The surface this nanobody covers on Cas6/Csy4, a bacterial type I-F CRISPR-associated endoribonuclease, is made of strands, a helical stretch and neighbouring loops. It mixes aromatic and aliphatic side chains with polar and basic ones, and offers exposed backbone for hydrogen bonding.

Target sequence: MRPDVYCNVELRGRQGLPAALFVGKALSILHPHFSKHSDTFAVAFPELWKGDVPSPGKTLRLFSTDRDALEAALDLLEQDPHLRDLLNLQRVRKVPEAWEGPWVVHERFRVPSRKGKDETHQAKRLRLRASRLAEAQRLPYLKLRSRSNGQEFSLFFQTQEVSAFPKFLGTPDGYGLSRPSAPVPLPKLE

Starting nanobody: QVQLVESGGGLVQAGGSLRLSCAASGSILIILGGGWYRQAPGKERELVAAIRVTGATNYADSVKGRFTISRDNAKNTVYLQMNSLKPEDTAVYYCNFIFLGVLDGDIITNDYWGKGTPVTVSS

Predicted starting complex, target first:
């Protein structure tokens, strides 16, 4: 995916709850809309803090290939009675056509289940699982709700800055993030 | 399956000190962090202090310099040392632990909360 437009969606914290929690709620609201618009939306976190207590920050940068789809996504956020008083939406802007870098890739971080399909690799799977869970202790995350069963889960992600545009572009997942084998590079705009 | 046991609250005069503790019990759990929240009468619950398993800390501005959060990973316990207490610190204090789990390849953060321990700071 290569985006054409973007909007910064800023969330305030409320009632002792951090802004990043409401960024997660915003993303949960957008997920069904992203699923209807394959390869149309990606997200970045321009205020990502990787330091002491990692955080996605208060801003969801919403990229799209389709301005009308982006504006519909913003309408969904503004229509939510629990979120709309916490929103500060910046204007929709064009992505610069001649962007020379850098780019950012936000990749969803996943952990193998305790049991896999292939028992011959069980010991290796358990060691990988333990290693990745320890790694997750140092990563930012968002609390999200699964559309299929309503259950809360936590979307951990890793972030890379890249200075060279990759040869092959991935398709964003249903939350607008890069999949492990398929980067979605986004302009690291100011 | 996870139980949190809070202790150390009570009545203290302004300028005094208290130490809260919160111990988590349960079988093998991967801890992301712990913290303390408080709720005064008629107000919303607010973060007081948090500590990640890495040792990184975060404090509310109103308590910075007076309160210190610490942890003992071997005992799965977090502590809140509260010094120079003010009447404005009067609240019910709740400990919180965040544990990591996995469901179908996704990480789950599970928040566990203590029952709360009252702190009253008299003037």
């Amino acid at each position: 995916m290569r985006p054409d437009v973007y909007c910064n969606v800023e969330l305030r914290g409320r009632q002792g709850l951090p802004a990043a929690l409401f960024v997660g709620k915003a993303l949960s609201i957008l997920h069904p809309h992203f699923s209807k618009h394959s390869d149309t939306f990606a997200v970045a976190f321009p205020e990502l803090w990787k330091g002491d207590v990692p955080s996605p920050g208060k801003t969801l940068r919403l990229f799209s290939t389709d301005r009308d789809a982006l504006e519909a996504a913003l309408d969904l956020l503004e229509q939510d009675p629990h979120l709309r008083d916490l929103l500060n939406l910046q204007r929709v802007r064009k992505v610069p056509e001649a962007w020379e870098g850098p780019w950012v890739v936000h990749e969803r971080f996943r952990v193998p289940s305790r049991k896999g399909k292939d028992e011959t690799h069980q010991a290796k799977r358990l060691r990988l699982r333990a290693s990745r869970l320890a790694e997750a202790q140092r990563l930012p995350y968002l609390k999200l709700r699964s559309r299929s069963n309503g259950q809360e889960f936590s979307l951990f992600f890793q972030t890379q800055e890249v200075s060279a545009f990759p040869k092959f572009l991935g398709t964003p997942d249903g939350y607008g993030l890069s999949r492990p084998s398929a980067p979605v590079p986004l302009p690291k705009l100011e | 399956q996870v139980q949190l046991v809070e202790s150390g609250g009570g009545l203290v005069q302004a300028g005094g000190s208290l130490r809260l503790s919160c111990a988590a019990s349960g079988s093998i759990l991967i801890i992301l962090g712990g913290g303390w929240y408080r709720q005064a009468p008629g107000k919303e619950r607010e973060l007081v202090a948090a500590i990640r398993v890495t040792g990184a800390t975060n404090y509310a501005d109103s308590v910075k310099g007076r309160f210190t959060i610490s942890r003992d990973n071997a005992k799965n316990t977090v502590y809140l040392q509260m010094n120079s207490l003010k009447p404005e610190d009067t609240a019910v204090y709740y400990c919180n632990f965040i544990f990591l789990g996995v469901l179908d390849g996704d990480i789950i953060t599970n928040d566990y909360w203590g029952k709360g321990t009252p702190v009253t700071v008299s003037s």

All structures and outcomes here are computed, and none has been tested at the bench. Numbering runs sequentially along each chain, not by an antibody scheme. Every substitution is in the binder, and each variant is built on and compared with the baseline, the best design so far.

## L32E+T54I+D111N

Binder L32 rests against target Q137 and Y141, binder T54 meets target R138, and binder D111 grazes target K143. What does L32E+T54I+D111N do to binding?

Predicted binding suffers, and the variant cannot be placed reliably on the target. A carboxylate may be unwelcome where leucine lay against an aromatic ring, but none of the substitutions can be singled out.

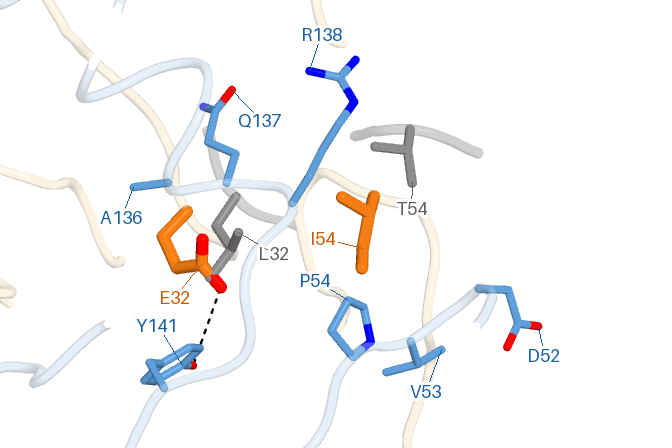
T54I and L32E near target Q137, R138 and Y141, with old side chains gray, new ones orange and target residues blue. Each close-up shows one of several predicted models, with close polar atoms joined by dashes; the discussion ignores those that don't recur across predictions.

## T109S

Binder T109, in CDR3, nestles against target Y141, S154 and F156 and hydrogen-bonds to target K143 and S154. Does the T109S variant hold on more tightly?

Seemingly not; its modelled grip loosens. Serine still hydrogen-bonds to target K143 and S154, but the packing is gone. Threonine's methyl group probably matters, filling space beside the aromatic rings while the hydroxyl does the polar work.

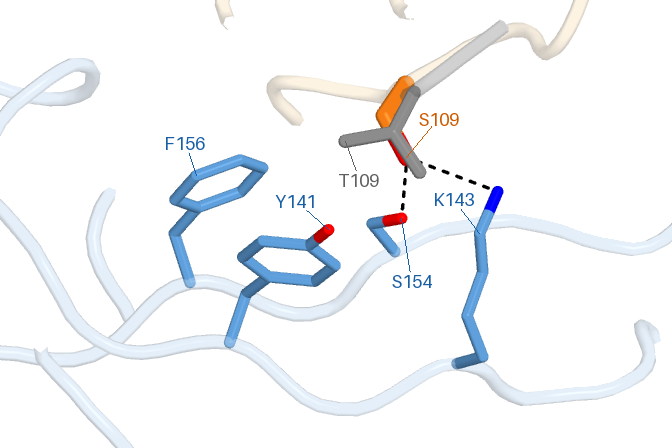
T109S among target Y141, K143, S154 and F156.

## A56S+D104K+I108R

Binder A56 touches target D52, the backbone of binder D104 hydrogen-bonds to target R110, and binder I108 brushes target E152 and S154. Does A56S+D104K+I108R compromise binding?

Yes, severely, according to the prediction, which yields no trustworthy complex. Adding positive charge to CDR3 near target R108 and R110 may cause repulsion, though the individual effects are unresolved.

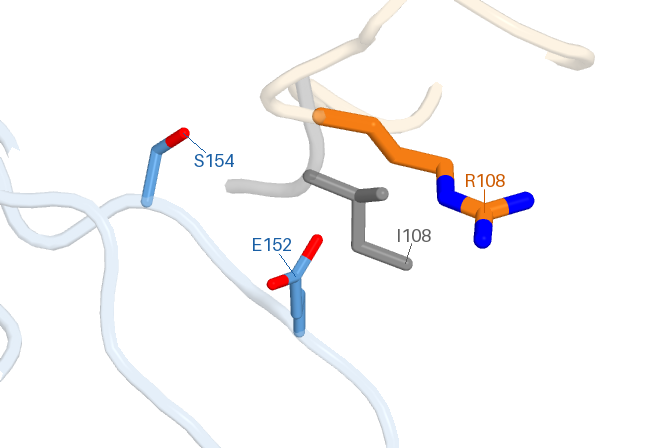
I108R beside target E152 and S154.

## R52P

Binder R52, in CDR2, lies against target V53 and hydrogen-bonds to the backbone of target Q137. Were the binder to carry R52P, how would it fare?

It is expected to fare far worse than the baseline, with no dependable binding geometry. Beyond removing the arginine's contacts, proline restricts the backbone and lacks an amide hydrogen, so it may distort CDR2.

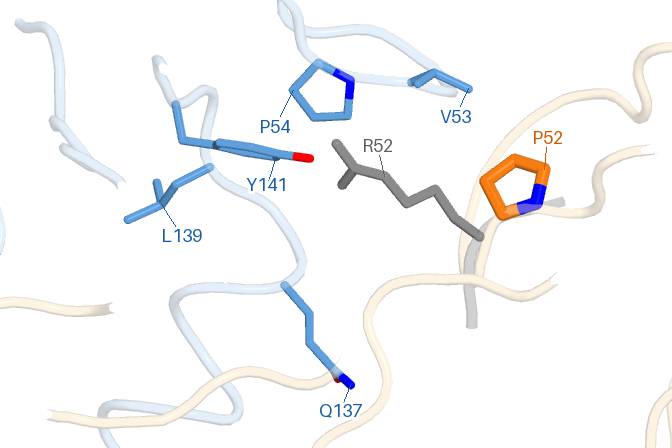
R52P near target V53, P54, Q137 and L139.

## I30S

Binder I30, in CDR1, leans on L133 of the target's helix. Does I30S make a stronger binder, a weaker one, or no change?

Essentially no change is predicted, and the baseline stays. Serine only skims target L133, which suggests that this hydrophobic contact is dispensable.

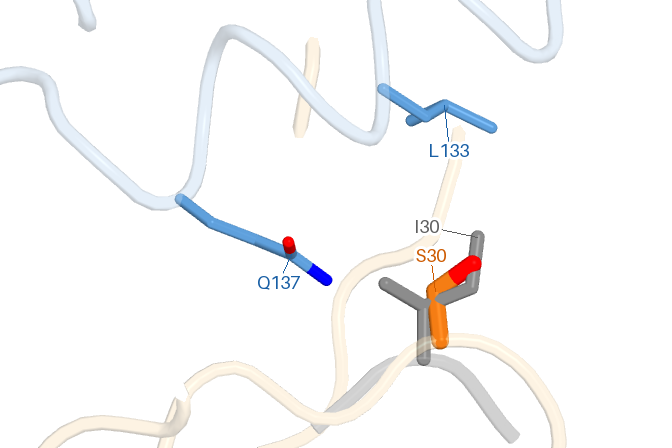
I30S beside target L133 and Q137.

## L100S

Binder L100, in CDR3, sits against target F156. How does L100S affect binding?

Computed binding suffers greatly, and no clear arrangement of the complex emerges. Leucine probably shields the target's phenyl ring from water, a job that small, polar serine cannot do.

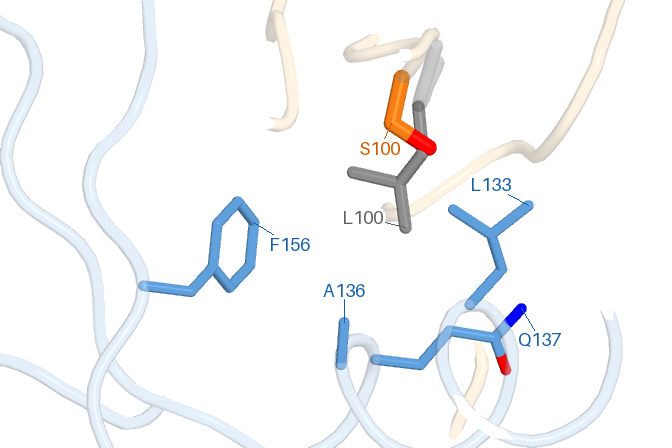
L100S near target L133, A136, Q137 and F156.

## L32K+R52S+V53A

Binder L32, R52 and V53 all contact target Q137, with the leucine also meeting target Y141 and the arginine target V53. Does L32K+R52S+V53A tighten the hold?

Seemingly not; the predicted grip stays similar, and the variant is set aside. Binder K32 lies along target Q137, Y141 and F156 and hydrogen-bonds to the backbone of target Q137 and L139. Binder A53 keeps its contact, while binder S52 just reaches target D52.

The lysine may compensate for the missing arginine. Alternatively, proline's earlier cost may owe more to backbone shape than to lost contacts.

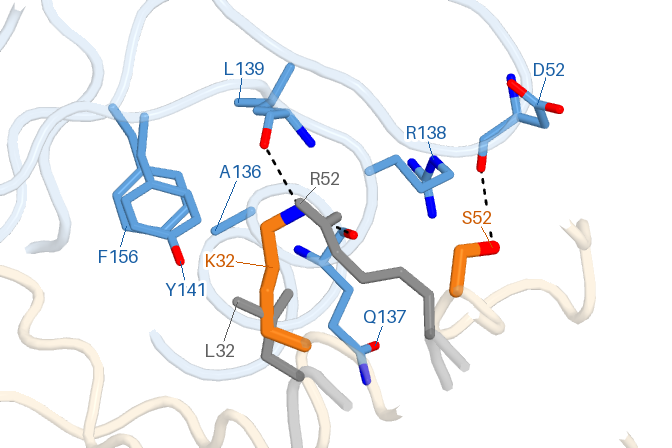
L32K and R52S with target D52, Q137, L139, Y141 and F156.

## G105D

Binder G105 forms a backbone-to-backbone hydrogen bond with target V111. Does G105D compromise binding?

No, it is predicted to match the baseline, which stands. The backbone bond survives and aspartate touches target S113, while contacts elsewhere are both gained and lost. There appears to be room here for a small polar side chain.

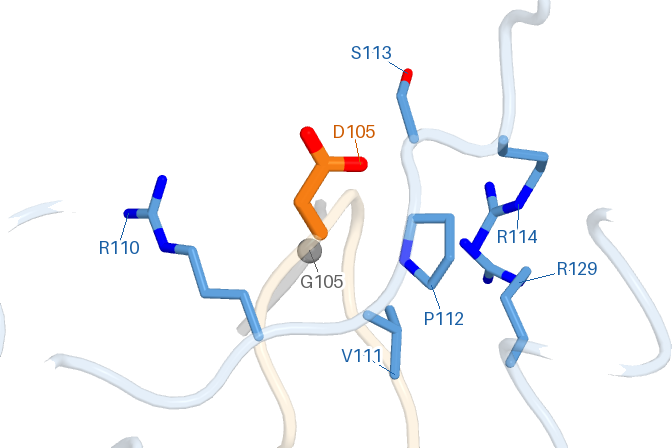
G105D beside target R110, V111 and S113.

## L103N

Binder L103 makes only glancing contact with target Q151. How would a binder carrying L103N fare?

It is expected to be on par with the baseline, and is not kept. Asparagine hardly engages target Q151 either, so probably neither side chain contributes much.

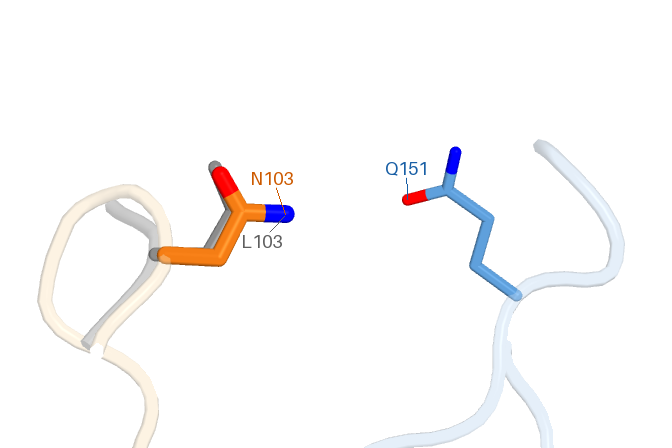
L103N near target Q151.

## I107F

Binder I107 sits among target F109, V111 and F156, its backbone paired with that of target S154. Where does I107F belong: stronger, weaker or unchanged?

Stronger, by prediction, and it becomes the baseline. Phenylalanine keeps those contacts and extends its packing to target R110, L133, A136 and S154, while binder L100 gains target L133. The larger ring seems to fill a mostly hydrophobic hollow between strands and helix more completely.

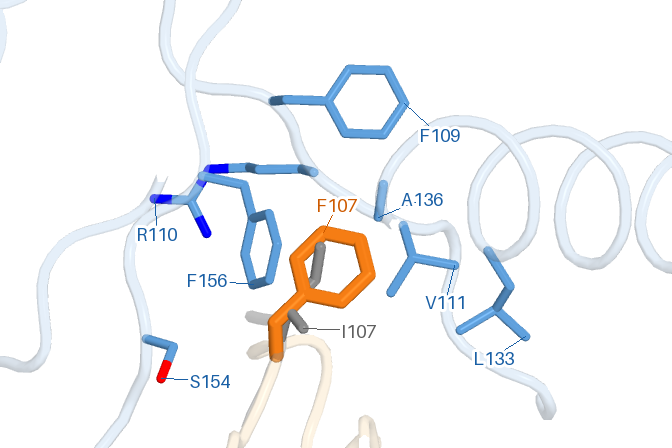
I107F among target F109, V111, L133, A136 and F156.

## L103R

In this baseline, binder L103 has no consistent partner on the target. What is the effect of L103R?

It is favourable: modelled binding improves, and the substitution is carried forward. Arginine lies against target Q151 and hydrogen-bonds both to it and to the backbone of target E152. Since asparagine made little difference on the earlier baseline, the gain probably requires reach as well as hydrogen-bond donors.

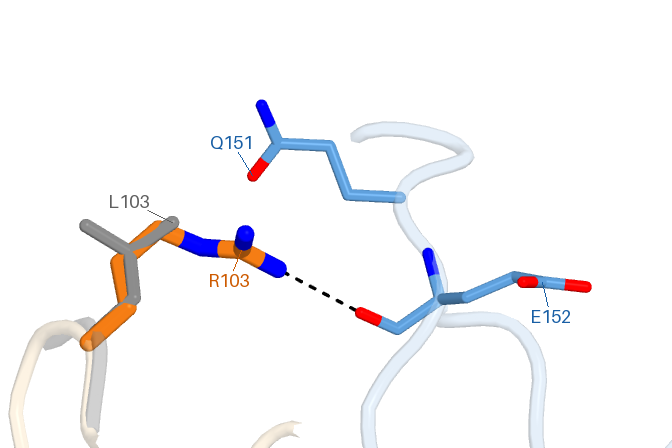
L103R beside target Q151 and E152.

## I30E

Binder I30 still rests on target L133. Does the I30E variant grip more tightly?

Seemingly not; its computed grip loosens sharply. Glutamate finds no stable partner, and binder framework residues E44 and R45 lose their contacts with target Q15 and G16. Serine was tolerated, so lost packing alone is an unlikely cause. Charge beside a hydrophobic patch may be costly, but the contacts do not fully explain so large a drop.

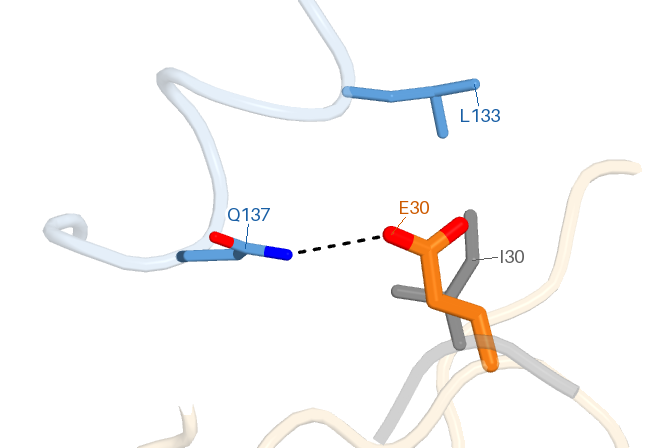
I30E near target L133 and Q137.

## I108F

Binder I108 lightly brushes target S154. Does I108F compromise binding?

No, predicted binding is about equal, and the baseline is retained. The ring merely skirts target E152, F153 and S154. Neighbouring side chains in an extended segment point opposite ways, so this one probably faces away from the hollow that binder F107 occupies.

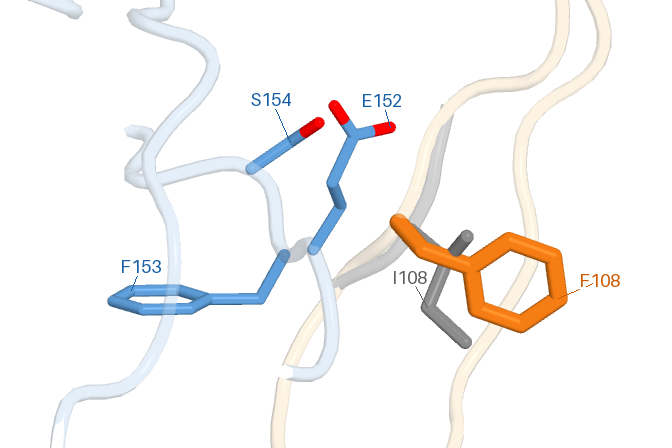
I108F alongside target E152, F153 and S154.

## G105F

Binder G105 now makes only faint contact with target R110 and V111. Were the binder to carry G105F, how would it do?

Far worse than the baseline is the prediction, and its position on the target is uncertain. Aspartate was accommodated, so glycine itself does not seem essential. More likely the bulky ring crowds the target's loop, although the baseline has also changed since that comparison.

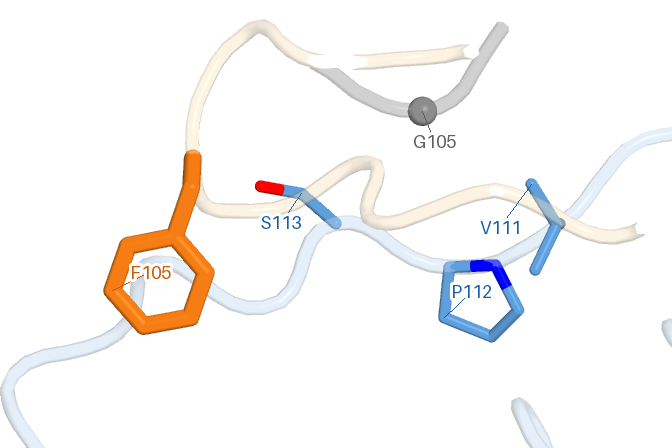
G105F laid onto the earlier design's pose, beside target V111, P112 and S113.

## R103T+I108M+D111K

Binder R103 hydrogen-bonds to target Q151 and E152, binder I108 grazes target S154, and binder D111 now forms a salt bridge with target K143. Is R103T+I108M+D111K stronger, weaker or no different?

Much weaker, as modelled, with no reliable complex to inspect. Threonine lacks arginine's reach, and lysine would turn a salt bridge into a meeting of like charges. Either could contribute, and methionine cannot be cleared.

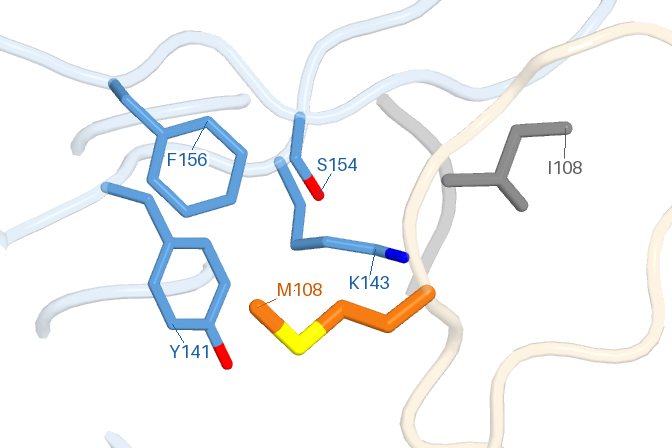
I108M with target Y141, K143, S154 and F156.

## R52K+R103Q+F107Y

Binder R52 touches target V53 and P54 and hydrogen-bonds to the backbone of target A136, Q137 and L139. Binder R103 engages target Q151 and E152, and binder F107 fills the hollow. What does R52K+R103Q+F107Y do to binding?

Predicted binding suffers badly, and no convincing placement is found. Lysine and glutamine cannot reproduce arginine's spread of donors, and tyrosine may bury a hydroxyl among nonpolar groups. Which matters most is unknown.

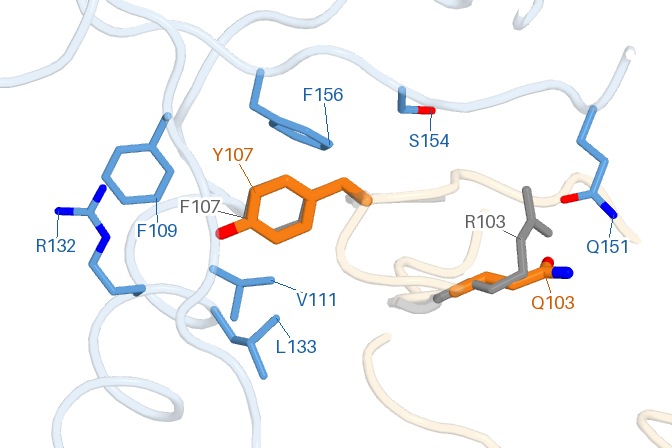
F107Y and R103Q with target F109, V111, L133, Q151 and F156.

## A56G+T57A+D106N

Binder A56 contacts target D52 and V53, which binder T57 only brushes. Binder D106 forms salt bridges with target R108 and R110 and rests on target F153. Does A56G+T57A+D106N hold on more tightly?

Seemingly yes; predicted binding improves, and all three are kept. Binder N106 trades the salt bridges for a hydrogen bond to target R108 and stays against target F153. Binder G56 and A57 scarcely meet the target, but binder A50 now touches target V53, and binder R52 bonds to the backbone of target P54. Smaller side chains may let CDR2 settle closer, though no single substitution can take the credit.

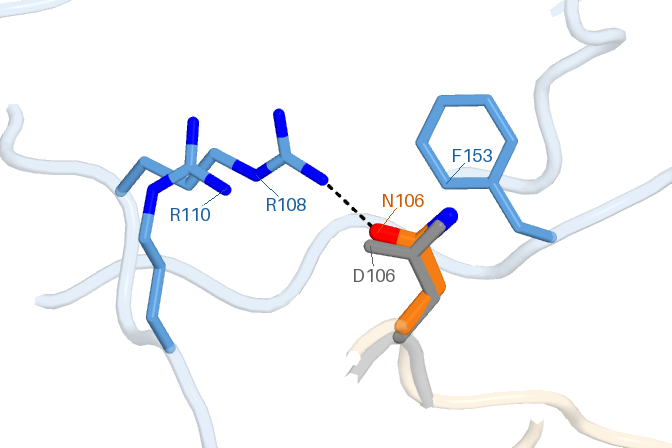
D106N beside target R108, R110 and F153.

## What the target asks of a binder

The best design carries A56G+T57A+L103R+D106N+I107F. It is predicted to bind far better than the starting nanobody, with a confidently modelled interface.

Final sequence: QVQLVESGGGLVQAGGSLRLSCAASGSILIILGGGWYRQAPGKERELVAAIRVTGGANYADSVKGRFTISRDNAKNTVYLQMNSLKPEDTAVYYCNFIFLGVRDGNFITNDYWGKGTPVTVSS

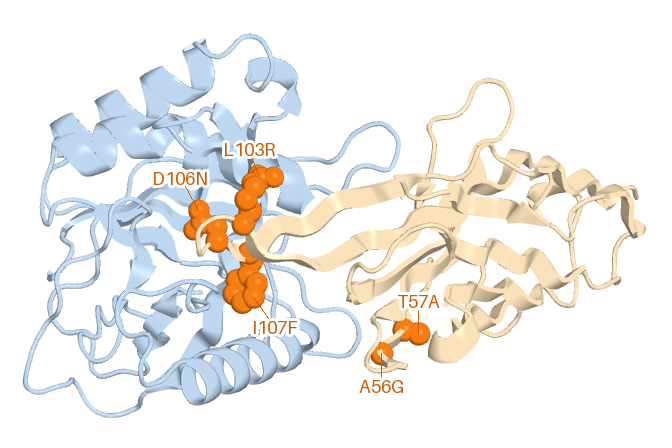
The whole final complex, with the target pale blue, the binder pale orange and side chains that differ from the start as orange spheres.

The predictions favour an interface carried by CDR3 around target F156. On the binder, that means leucine at 100, phenylalanine at 107 to span strands and helix, and threonine at 109 to combine packing with hydrogen bonds. At the edge, they favour a long donor, arginine, at binder 103 to reach target Q151 and E152.

Binder R52 bonds to exposed target backbone around Q137 and L139, a role that lysine at binder 32 may be able to take over. Small residues at binder 56 and 57 and asparagine at 106 are favoured as a set, while an aromatic ring at binder 108 adds little.

The predictions argue against proline at binder 52, serine at 100 or 109, glutamate at 30 and a bulky ring at 105. Less certainly, because these come only in combinations, they discourage glutamate at binder 32, tyrosine at 107 and positive charge at 104, 108 or 111.